The site on hydrogenase maturation factor HypA, from Chloroflexota, posed a problem of mixed chemistry. Its largely helical surface exposed leucines, methionines and a tyrosine among polar and charged side chains. A binder had to cover the greasy part without taking water from the polar groups and leaving them unpaired.

Target sequence: MTIARSIIDIAIAAAEKAGARRVTRVNVIAGELRGIIPLQLTYCFGLMAENTIASGAQLGLEIVPVSGKCRRCDETFVVKEYRYICPKCQSEDVQTVSGTELRVKDIEVE

The starting design was a 93-residue minibinder: SIPDELINGGEYSRATYTKEDEEGIIISSELFLDKREGKARAIIRLRTPSGEVYEVDMEEDIDVDELDDDEIRDEMEYLVVDALNEVIYKAQQ

Backbone model:
Amino acid sequence: MTIARSIIDIAIAAAEKAGARRVTRVNVIAGELRGIIPLQLTYCFGLMAENTIASGAQLGLEIVPVSGKCRRCDETFVVKEYRYICPKCQSEDVQTVSGTELRVKDIEVE
Amino acid sequence: SIPDELINGGEYSRATYTKEDEEGIIISSELFLDKREGKARAIIRLRTPSGEVYEVDMEEDIDVDELDDDEIRDEMEYLVVDALNEVIYKAQQ
């Protein structure tokens, strides 16, 4: 519920600032490490939007994969199965560089 | 949020909600609050585009004598999330 509440609050504030009467869609970027279940977020978003200007709005969700950068050889790679091991030099000294994002990308209004 | 008509209704209240996602999956809920018996119940159904239906029916005790309306709302939200997780799990098997 907390993520859905935050998304709706951001979308409504943006729509009100733009003078819009209704929000019809909210597009969200979420990192894989957020552990979002898309169906759960979609349902909770819909329920939370009821009796607001976002009632009936659709939720678009883009999941960003986990990626890491090897500190030893600078190789950037997609981290699979939480294996933080550089595929090039086998170093475990890896910095996470994507997969933690959570933001509203844009909204569609009327 | 959990509909105000459920929380602010009489001793027994019922509310429904339905959402369809972009892939055509429909999730619907019936929510019940019985303040006399101190019971909260959620029936959640998930219907796939192919017509398969999955259902979860969960009930919990609610201590209406100890909780205010905001706290009851929070308990209802937890119940909905628990039932929702279970129906999604069923649908993925």
């Amino acid at each position: 519920m907390t993520i859905a509440r935050s998304i709706i609050d951001i979308a409504i504030a943006a729509a009100e600032k733009a003078g819009a009467r209704r929000v019809t869609r909210v597009n969200v970027i979420a990192g894989e490490l957020r552990g979002i279940i898309p169906l759960q977020l979609t349902y909770c978003f819909g329920l939370m939007a009821e009796n607001t200007i976002a009632s009936g709005a659709q939720l678009g969700l883009e999941i960003v994969p986990v990626s890491g950068k090897c500190r030893r050889c600078d190789e950037t790679f997609v981290v699979k199965e939480y294996r933080y091991i550089c595929p090039k030099c086998q170093s475990e000294d890896v910095q996470t560089v994507s997969g933690t994002e959570l933001r509203v990308k844009d909204i569609e209004v009327e | 949020s959990i509909p105000d008509e459920l929380i602010n209704g009489g001793e027994y209240s019922r509310a429904t909600y339905t959402k369809e996602d972009e892939e055509g999956i429909i999730i619907s809920s019936e929510l019940f609050l019985d303040k006399r018996e101190g019971k909260a119940r959620a029936i959640i159904r998930l219907r796939t585009p192919s017509g398969e239906v999955y259902e979860v029916d969960m009930e919990e005790d609610i201590d209406v004598d100890e909780l205010d309306d905001d706290e009851i709302r929070d308990e209802m939200e937890y119940l909905v999330v628990d039932a929702l997780n279970e129906v999604i799990y069923k649908a993925q098997q």

All structures and binding effects described here were computed, and none was measured. Each round altered the parent sequence, meaning the best design up to that point.

## Round 1: A15K and D21N

With A15K and D21N, both in the binder's first strand, predicted affinity rose. Position 15 made no lasting contact either way. Aspartate 21 had only grazed target L39 and T42, whereas asparagine settled against L39, perhaps because a neutral amide is easier to place beside a leucine than a charge is. The binder's N-terminus also gained backbone hydrogen bonds to target L47 and E50. Neither change was tested alone, and both entered the parent sequence.

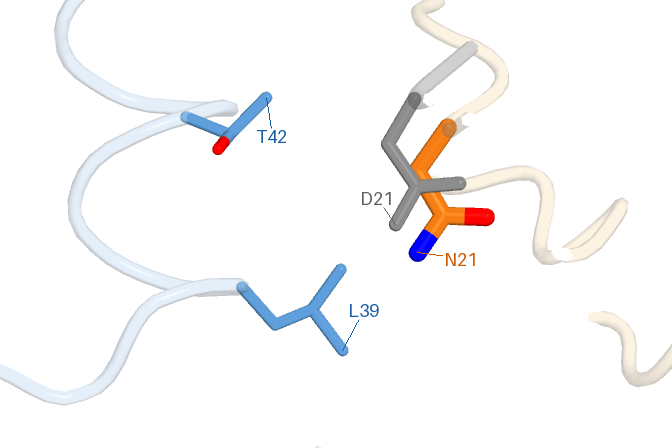
D21N beside target L39 and T42, with the old side chain gray, the new one orange and target residues blue. The close-ups each come from a single predicted structure, whose polar contacts are dashed; some don't hold up in repeat predictions, and the text doesn't count them.

## Round 2: Y17K and S29L

Y17K and S29L, in the first and second strands, lowered predicted affinity. The tyrosine had lain across target Y43, G46, L47 and E50, and lysine kept none of those contacts. Leucine 29 traded serine's hydrogen bond to target Y43 for nonpolar contact, and the binder shifted. Losing the broad ring was a plausible cause.

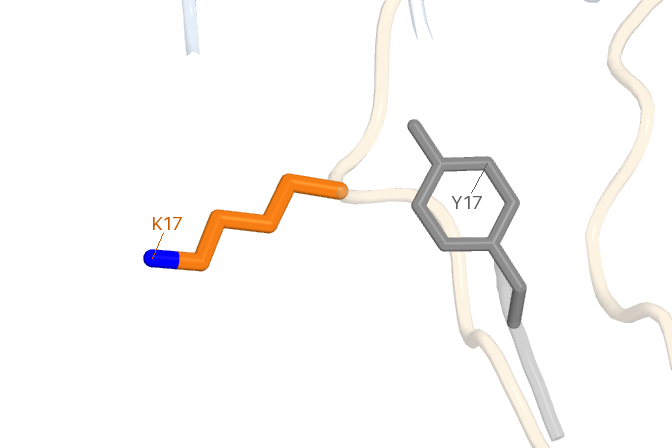
Y17K, with the old binder laid onto the new pose and no target residue near enough to draw.

## Round 3: S1F and Y17H

Pairing S1F with Y17H made predicted affinity fall sharply. The N-terminal phenylalanine reached target C44, L47 and M48, but the terminal backbone bonds to target L47 and E50 disappeared. Histidine 17, smaller and more polar than tyrosine, touched only target L47. The added nonpolar contact apparently could not make up for these losses.

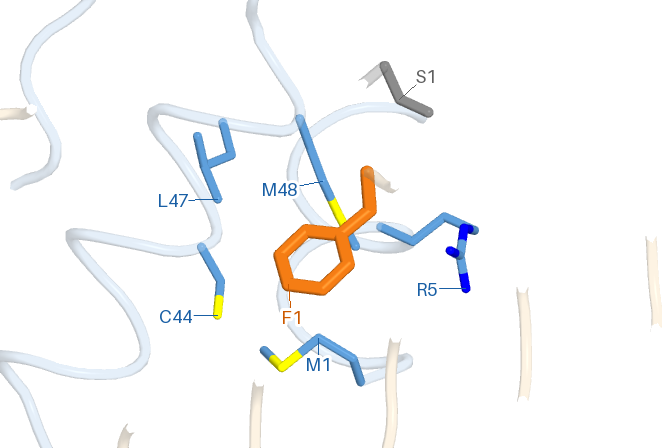
S1F with target M1, R5, C44, L47 and M48, the old binder laid onto the new pose.

## Round 4: I27F, E77D and L84D

I27F, E77D and L84D together brought a large fall in predicted affinity. The variant could not be placed reliably, so only the old contacts offered clues. In the second strand, I27 had rested against target L39 and Y43. In the second helix, E77 had formed a salt bridge with target R5, and L84 had covered target Q40 and Y43. Shortening the acid and putting a charge against that ring could both have been costly.

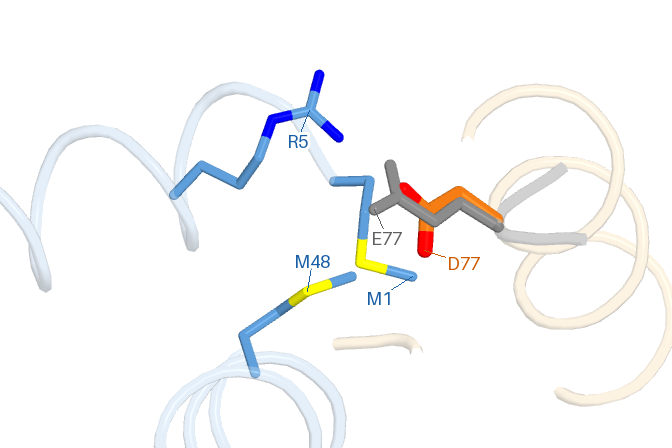
E77D with target M1, R5 and M48, the variant laid onto the parent's pose.

## Round 5: E77A and N85I

After E77A and N85I, predicted affinity dropped steeply. Again no trustworthy binding geometry emerged. Alanine could not reproduce the salt bridge to target R5, nor isoleucine the side-chain hydrogen bond to target Q40, so the second helix presumably lost two polar attachments at once.

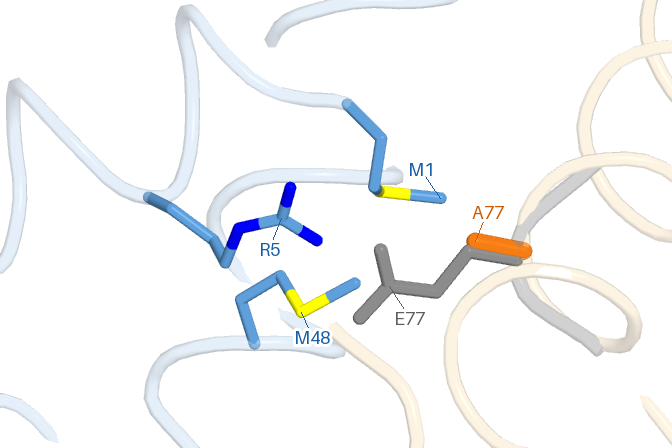
E77A with target M1, R5 and M48, the variant laid onto the parent's pose.

## Round 6: S1D, D74L and N85Q

The combination of S1D, D74L and N85Q cut predicted affinity heavily. Aspartate 1 gained a salt bridge to target R5, but its neighbour I2 lost hold of target L47 and E50. The longer glutamine at 85 gave up the hydrogen bond to target Q40, while position 74 stayed out of contact. The new ion pair seemed a poor exchange for what was lost.

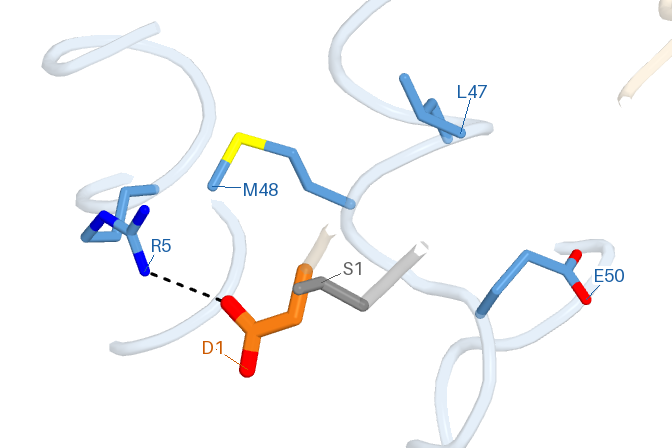
S1D near target R5, L47, M48 and E50.

## Round 7: S1V, Y17V and N85L

S1V, Y17V and N85L sent predicted affinity far below the parent's. The modelled complex was too uncertain to read. Valine was probably too small to replace the ring spanning target Y43 to E50, and leucine had no amide to offer target Q40.

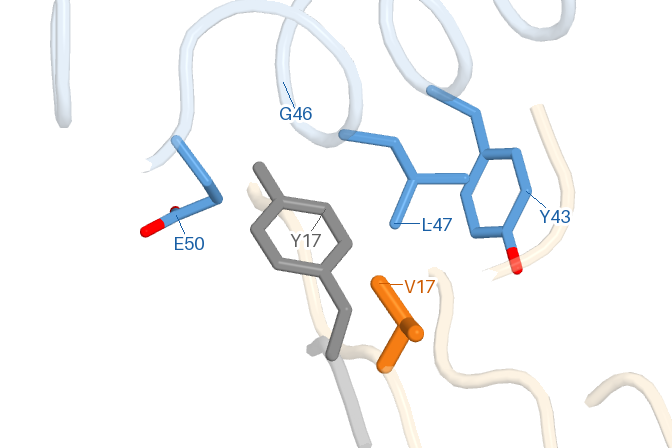
Y17V with target Y43, G46, L47 and E50.

## Round 8: K19L and S28E

With the strand changes K19L and S28E, predicted affinity fell. Leucine 19 kept contact with target Y43 and added T42, while glutamate 28 found no partner where serine had brushed Y43. These local contacts did not explain the fall, though the loss of the N-terminal backbone bonds to target L47 and E50 may have contributed.

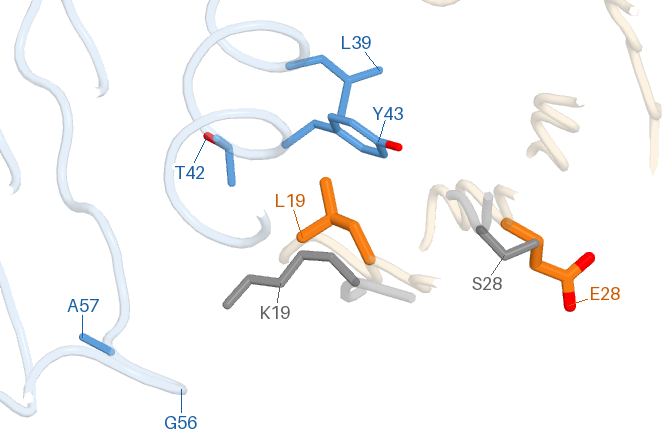
K19L and S28E with target L39, T42, Y43, G56 and A57.

## Round 9: V81R and I88A

V81R and I88A, both in the second helix, produced a steep fall in predicted affinity. No dependable pose was found. V81 had touched target M1, and I88 target L39 and Q40. Arginine likely pushed a bulky charge into a close-fitting region, while alanine removed much of the cover for target L39.

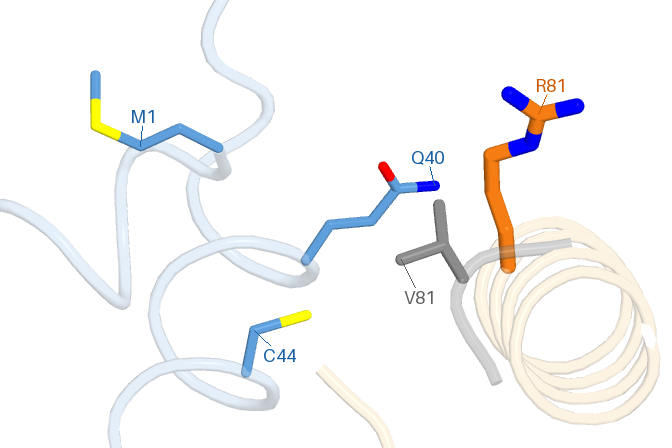
V81R near target M1, Q40 and C44.

## Round 10: E22L and E77D

When E22L accompanied E77D, predicted affinity fell a long way. Loop residue E22 had only skimmed target R25, and leucine made no steady contact. Aspartate 77 lost both the salt bridge to target R5 and the contacts with target M1 and M48. Since the charge was conserved, this suggested that glutamate's extra methylene mattered for reach, although E22L could not be excluded.

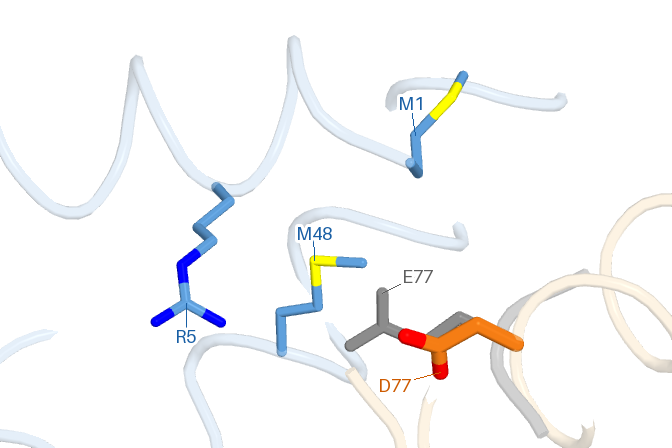
E77D beside target M1, R5 and M48.

## Round 11: E22I and E77Q

E22I with E77Q greatly reduced predicted affinity. The binder's position was left unresolved. Glutamine has the length of glutamate without its charge, so losing the ion pair with target R5 was a reasonable explanation, again entangled with a change at position 22.

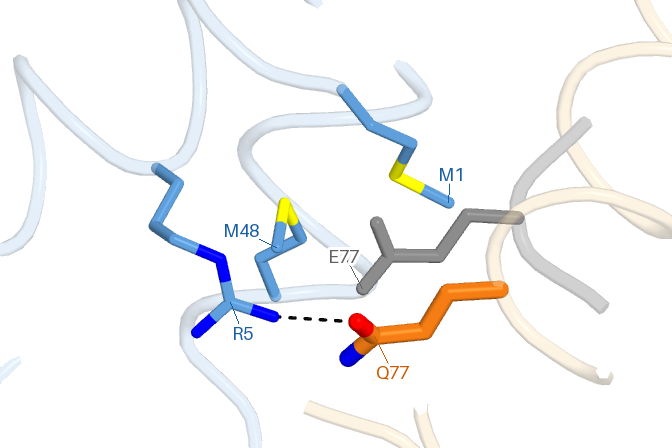
E77Q beside target M1, R5 and M48.

## Round 12: S1I, S28Y and E77N

For S1I, S28Y and E77N, the fall in predicted affinity was large. Isoleucine 1 met target C44 and M48, but neither tyrosine 28 nor the short, neutral asparagine 77 engaged the target. The binder moved, and its I2 left target L47 and E50. A new salt bridge from K15 to target E50 apparently did not compensate.

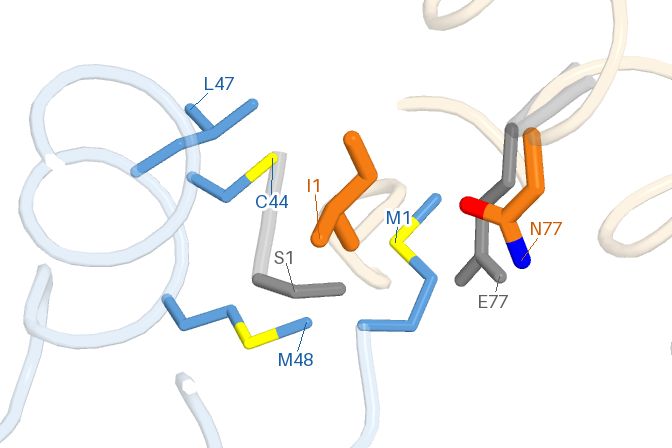
S1I and E77N with target M1, C44, L47 and M48, the old binder laid onto the new pose.

## Round 13: P3I and Y17F

P3I and Y17F raised predicted affinity. In the first helix, isoleucine 3 touched target L47, where proline had touched both L47 and M48. Phenylalanine 17 lost the hydrogen bond to the backbone of target G46 but kept the ring's contacts, suggesting that the hydroxyl was dispensable.

The N-terminal backbone bonds were lost too, so they were evidently not essential. Meanwhile binder L31 reached target L47, E77 lay against target R5, and Y78 hydrogen-bonded to the backbone of target M1. The gain may have come from this wider adjustment, and both changes were carried forward.

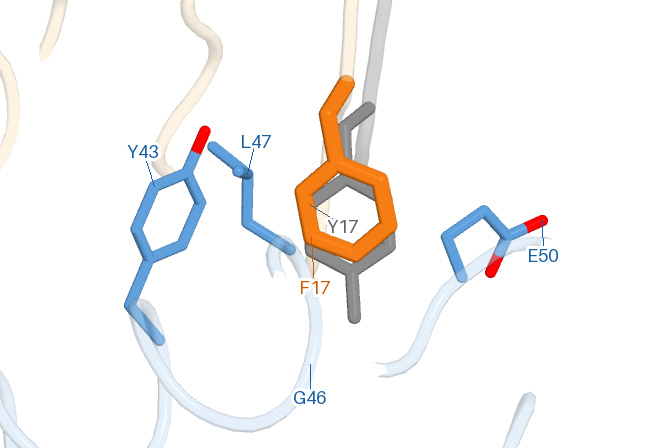
Y17F with target Y43, G46, L47 and E50.

## Round 14: I27F and N85S

On the new parent sequence, I27F and N85S lowered predicted affinity. Phenylalanine 27 met target L39 and Y43 as isoleucine had, and serine 85 still hydrogen-bonded to target Q40. Apart from binder I88 losing target I37, the contacts gave little reason for the fall.

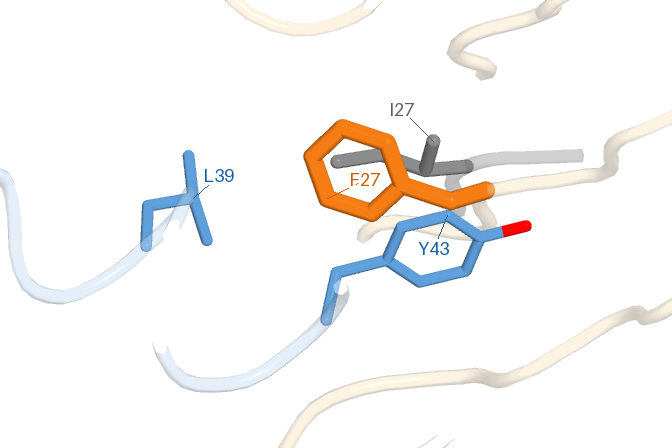
I27F beside target L39 and Y43.

## Round 15: N21R and I27F

With N21R and I27F, predicted affinity declined. Arginine 21 retained target L39 and added T42, and position 27 kept its partners, so no lost contact accounted for the result. Every variant carrying I27F had fallen, hinting that a rigid ring fitted less well than isoleucine, but it was never tried alone.

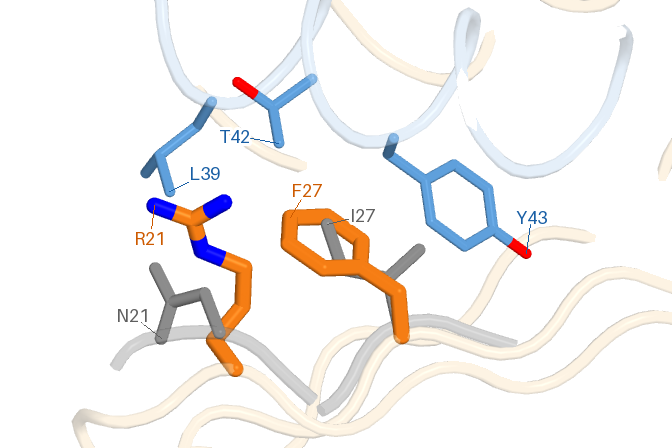
I27F and N21R with target L39, T42 and Y43.

## Round 16: F17N and V81H

F17N and V81H drove predicted affinity sharply down. Asparagine 17 hydrogen-bonded to target Y43 and E50 but covered less of the surface than the ring had. Histidine 81 bonded to target Q40, which valine had scarcely reached, while N85 lost its own bond to that residue. Binder I3 and L31 also left target L47. New hydrogen bonds, which must compete with water, probably could not repay the lost nonpolar burial.

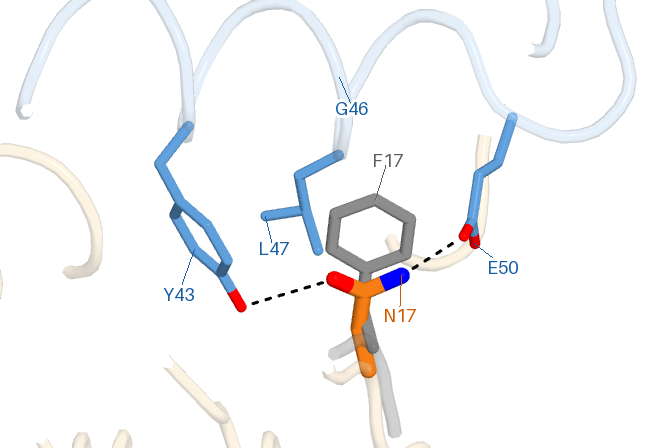
F17N with target Y43, G46, L47 and E50.

## Round 17: E5Q, S29I and E77W

Introducing E5Q, S29I and E77W led to a large drop in predicted affinity. Tryptophan 77 spread over target M1, C44, L47 and M48 but could form no salt bridge with R5. Glutamine 5 lost the hydrogen bond to target N51, and isoleucine 29 those to target Y43. Extra hydrophobic bulk appeared to be no substitute for these polar pairings.

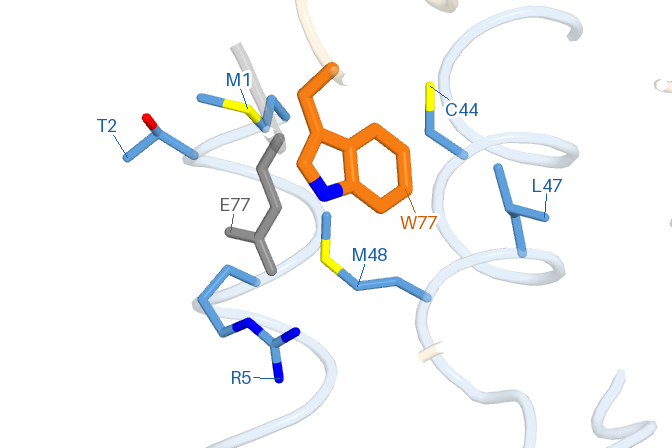
E77W among target M1, T2, R5, C44, L47 and M48.

## Round 18: E77V and N85H

E77V and N85H left predicted affinity much lower. Valine 77 kept contact with target M48 but lost R5, and histidine 85 only brushed target I37 and Q40. Binder Y78 also came away from target M1. As with the other replacements of E77, the missing salt bridge was a likely contributor.

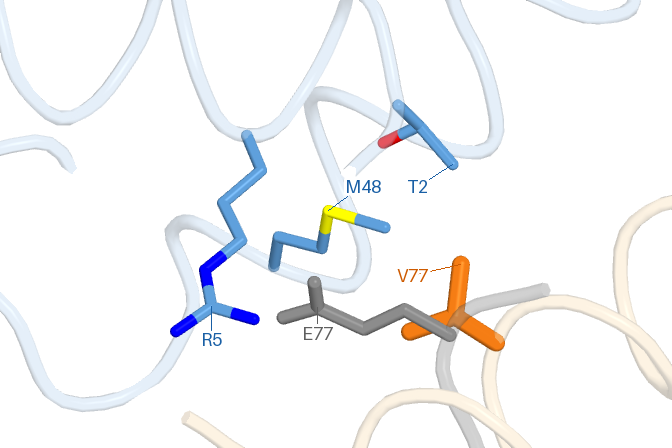
E77V near target T2, R5 and M48.

## Round 19: F17Y, D68S and L84V

With F17Y, D68S and L84V, predicted affinity rose. Tyrosine 17 restored the hydrogen bond to the backbone of target G46, while loop position 68 had no steady contact before or after. Valine 84 kept target Q40 and Y43 and added C44, which binder V81 now also lay against. N85 stayed against target Q40 but lost its hydrogen bond. The shorter side chain at 84 may have let the helix sit closer, though the three effects were not separated. All three changes were kept.

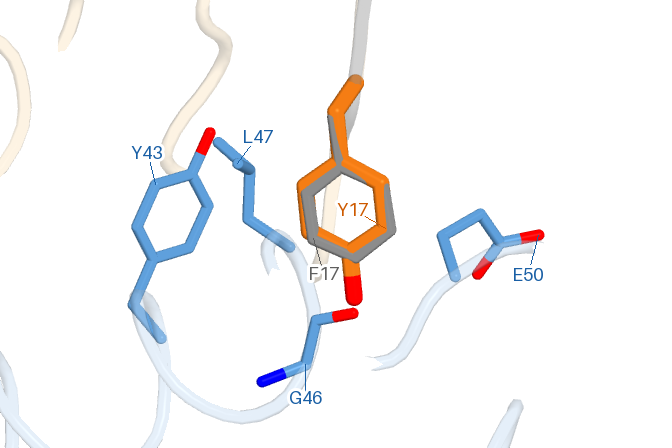
F17Y with target Y43, G46, L47 and E50.

## The best design and what the target wanted

The round 19 variant was the best overall, with a confidently modelled interface and a predicted affinity far above that of the start. It differed from the start by P3I, A15K, D21N, D68S and L84V, position 17 having returned to tyrosine.

Final sequence: SIIDELINGGEYSRKTYTKENEEGIIISSELFLDKREGKARAIIRLRTPSGEVYEVDMEEDIDVDELSDDEIRDEMEYLVVDAVNEVIYKAQQ

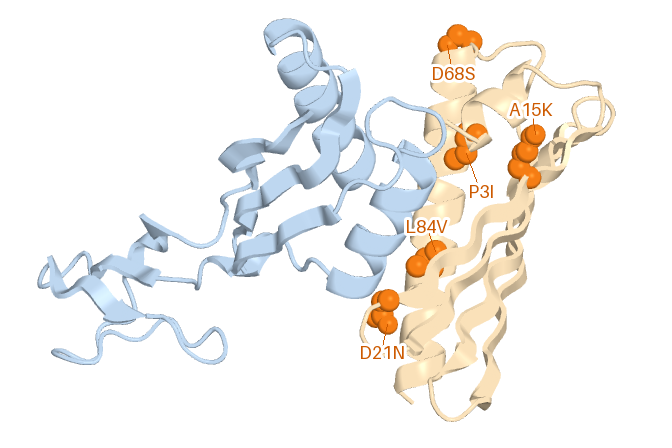
The final complex, with the target pale blue, the binder pale orange and side chains that differ from the start as orange spheres.

Because changes always came in groups, the preferences at single positions remained inferences. On the binder's strands, the predictions favored tyrosine or phenylalanine at 17, lying across target Y43, G46, L47 and E50. Around that ring they favored isoleucine at 27 against target L39 and Y43, serine at 29 to hydrogen-bond to Y43, and a neutral asparagine at 21.

On the second helix, the most consistent preference was for glutamate at 77, with both the length and the charge to pair with target R5. Aliphatic side chains at 81, 84 and 88 covered the target from T2 and C44 across to I37 and L39, and asparagine at 85 suited target Q40.

The predictions argued against replacing E77, putting small or strongly polar side chains at 17, placing charge at 81 or 84, and enlarging 27 to a ring. Extra contacts from a larger N-terminal residue never rescued a variant that had given up contacts elsewhere.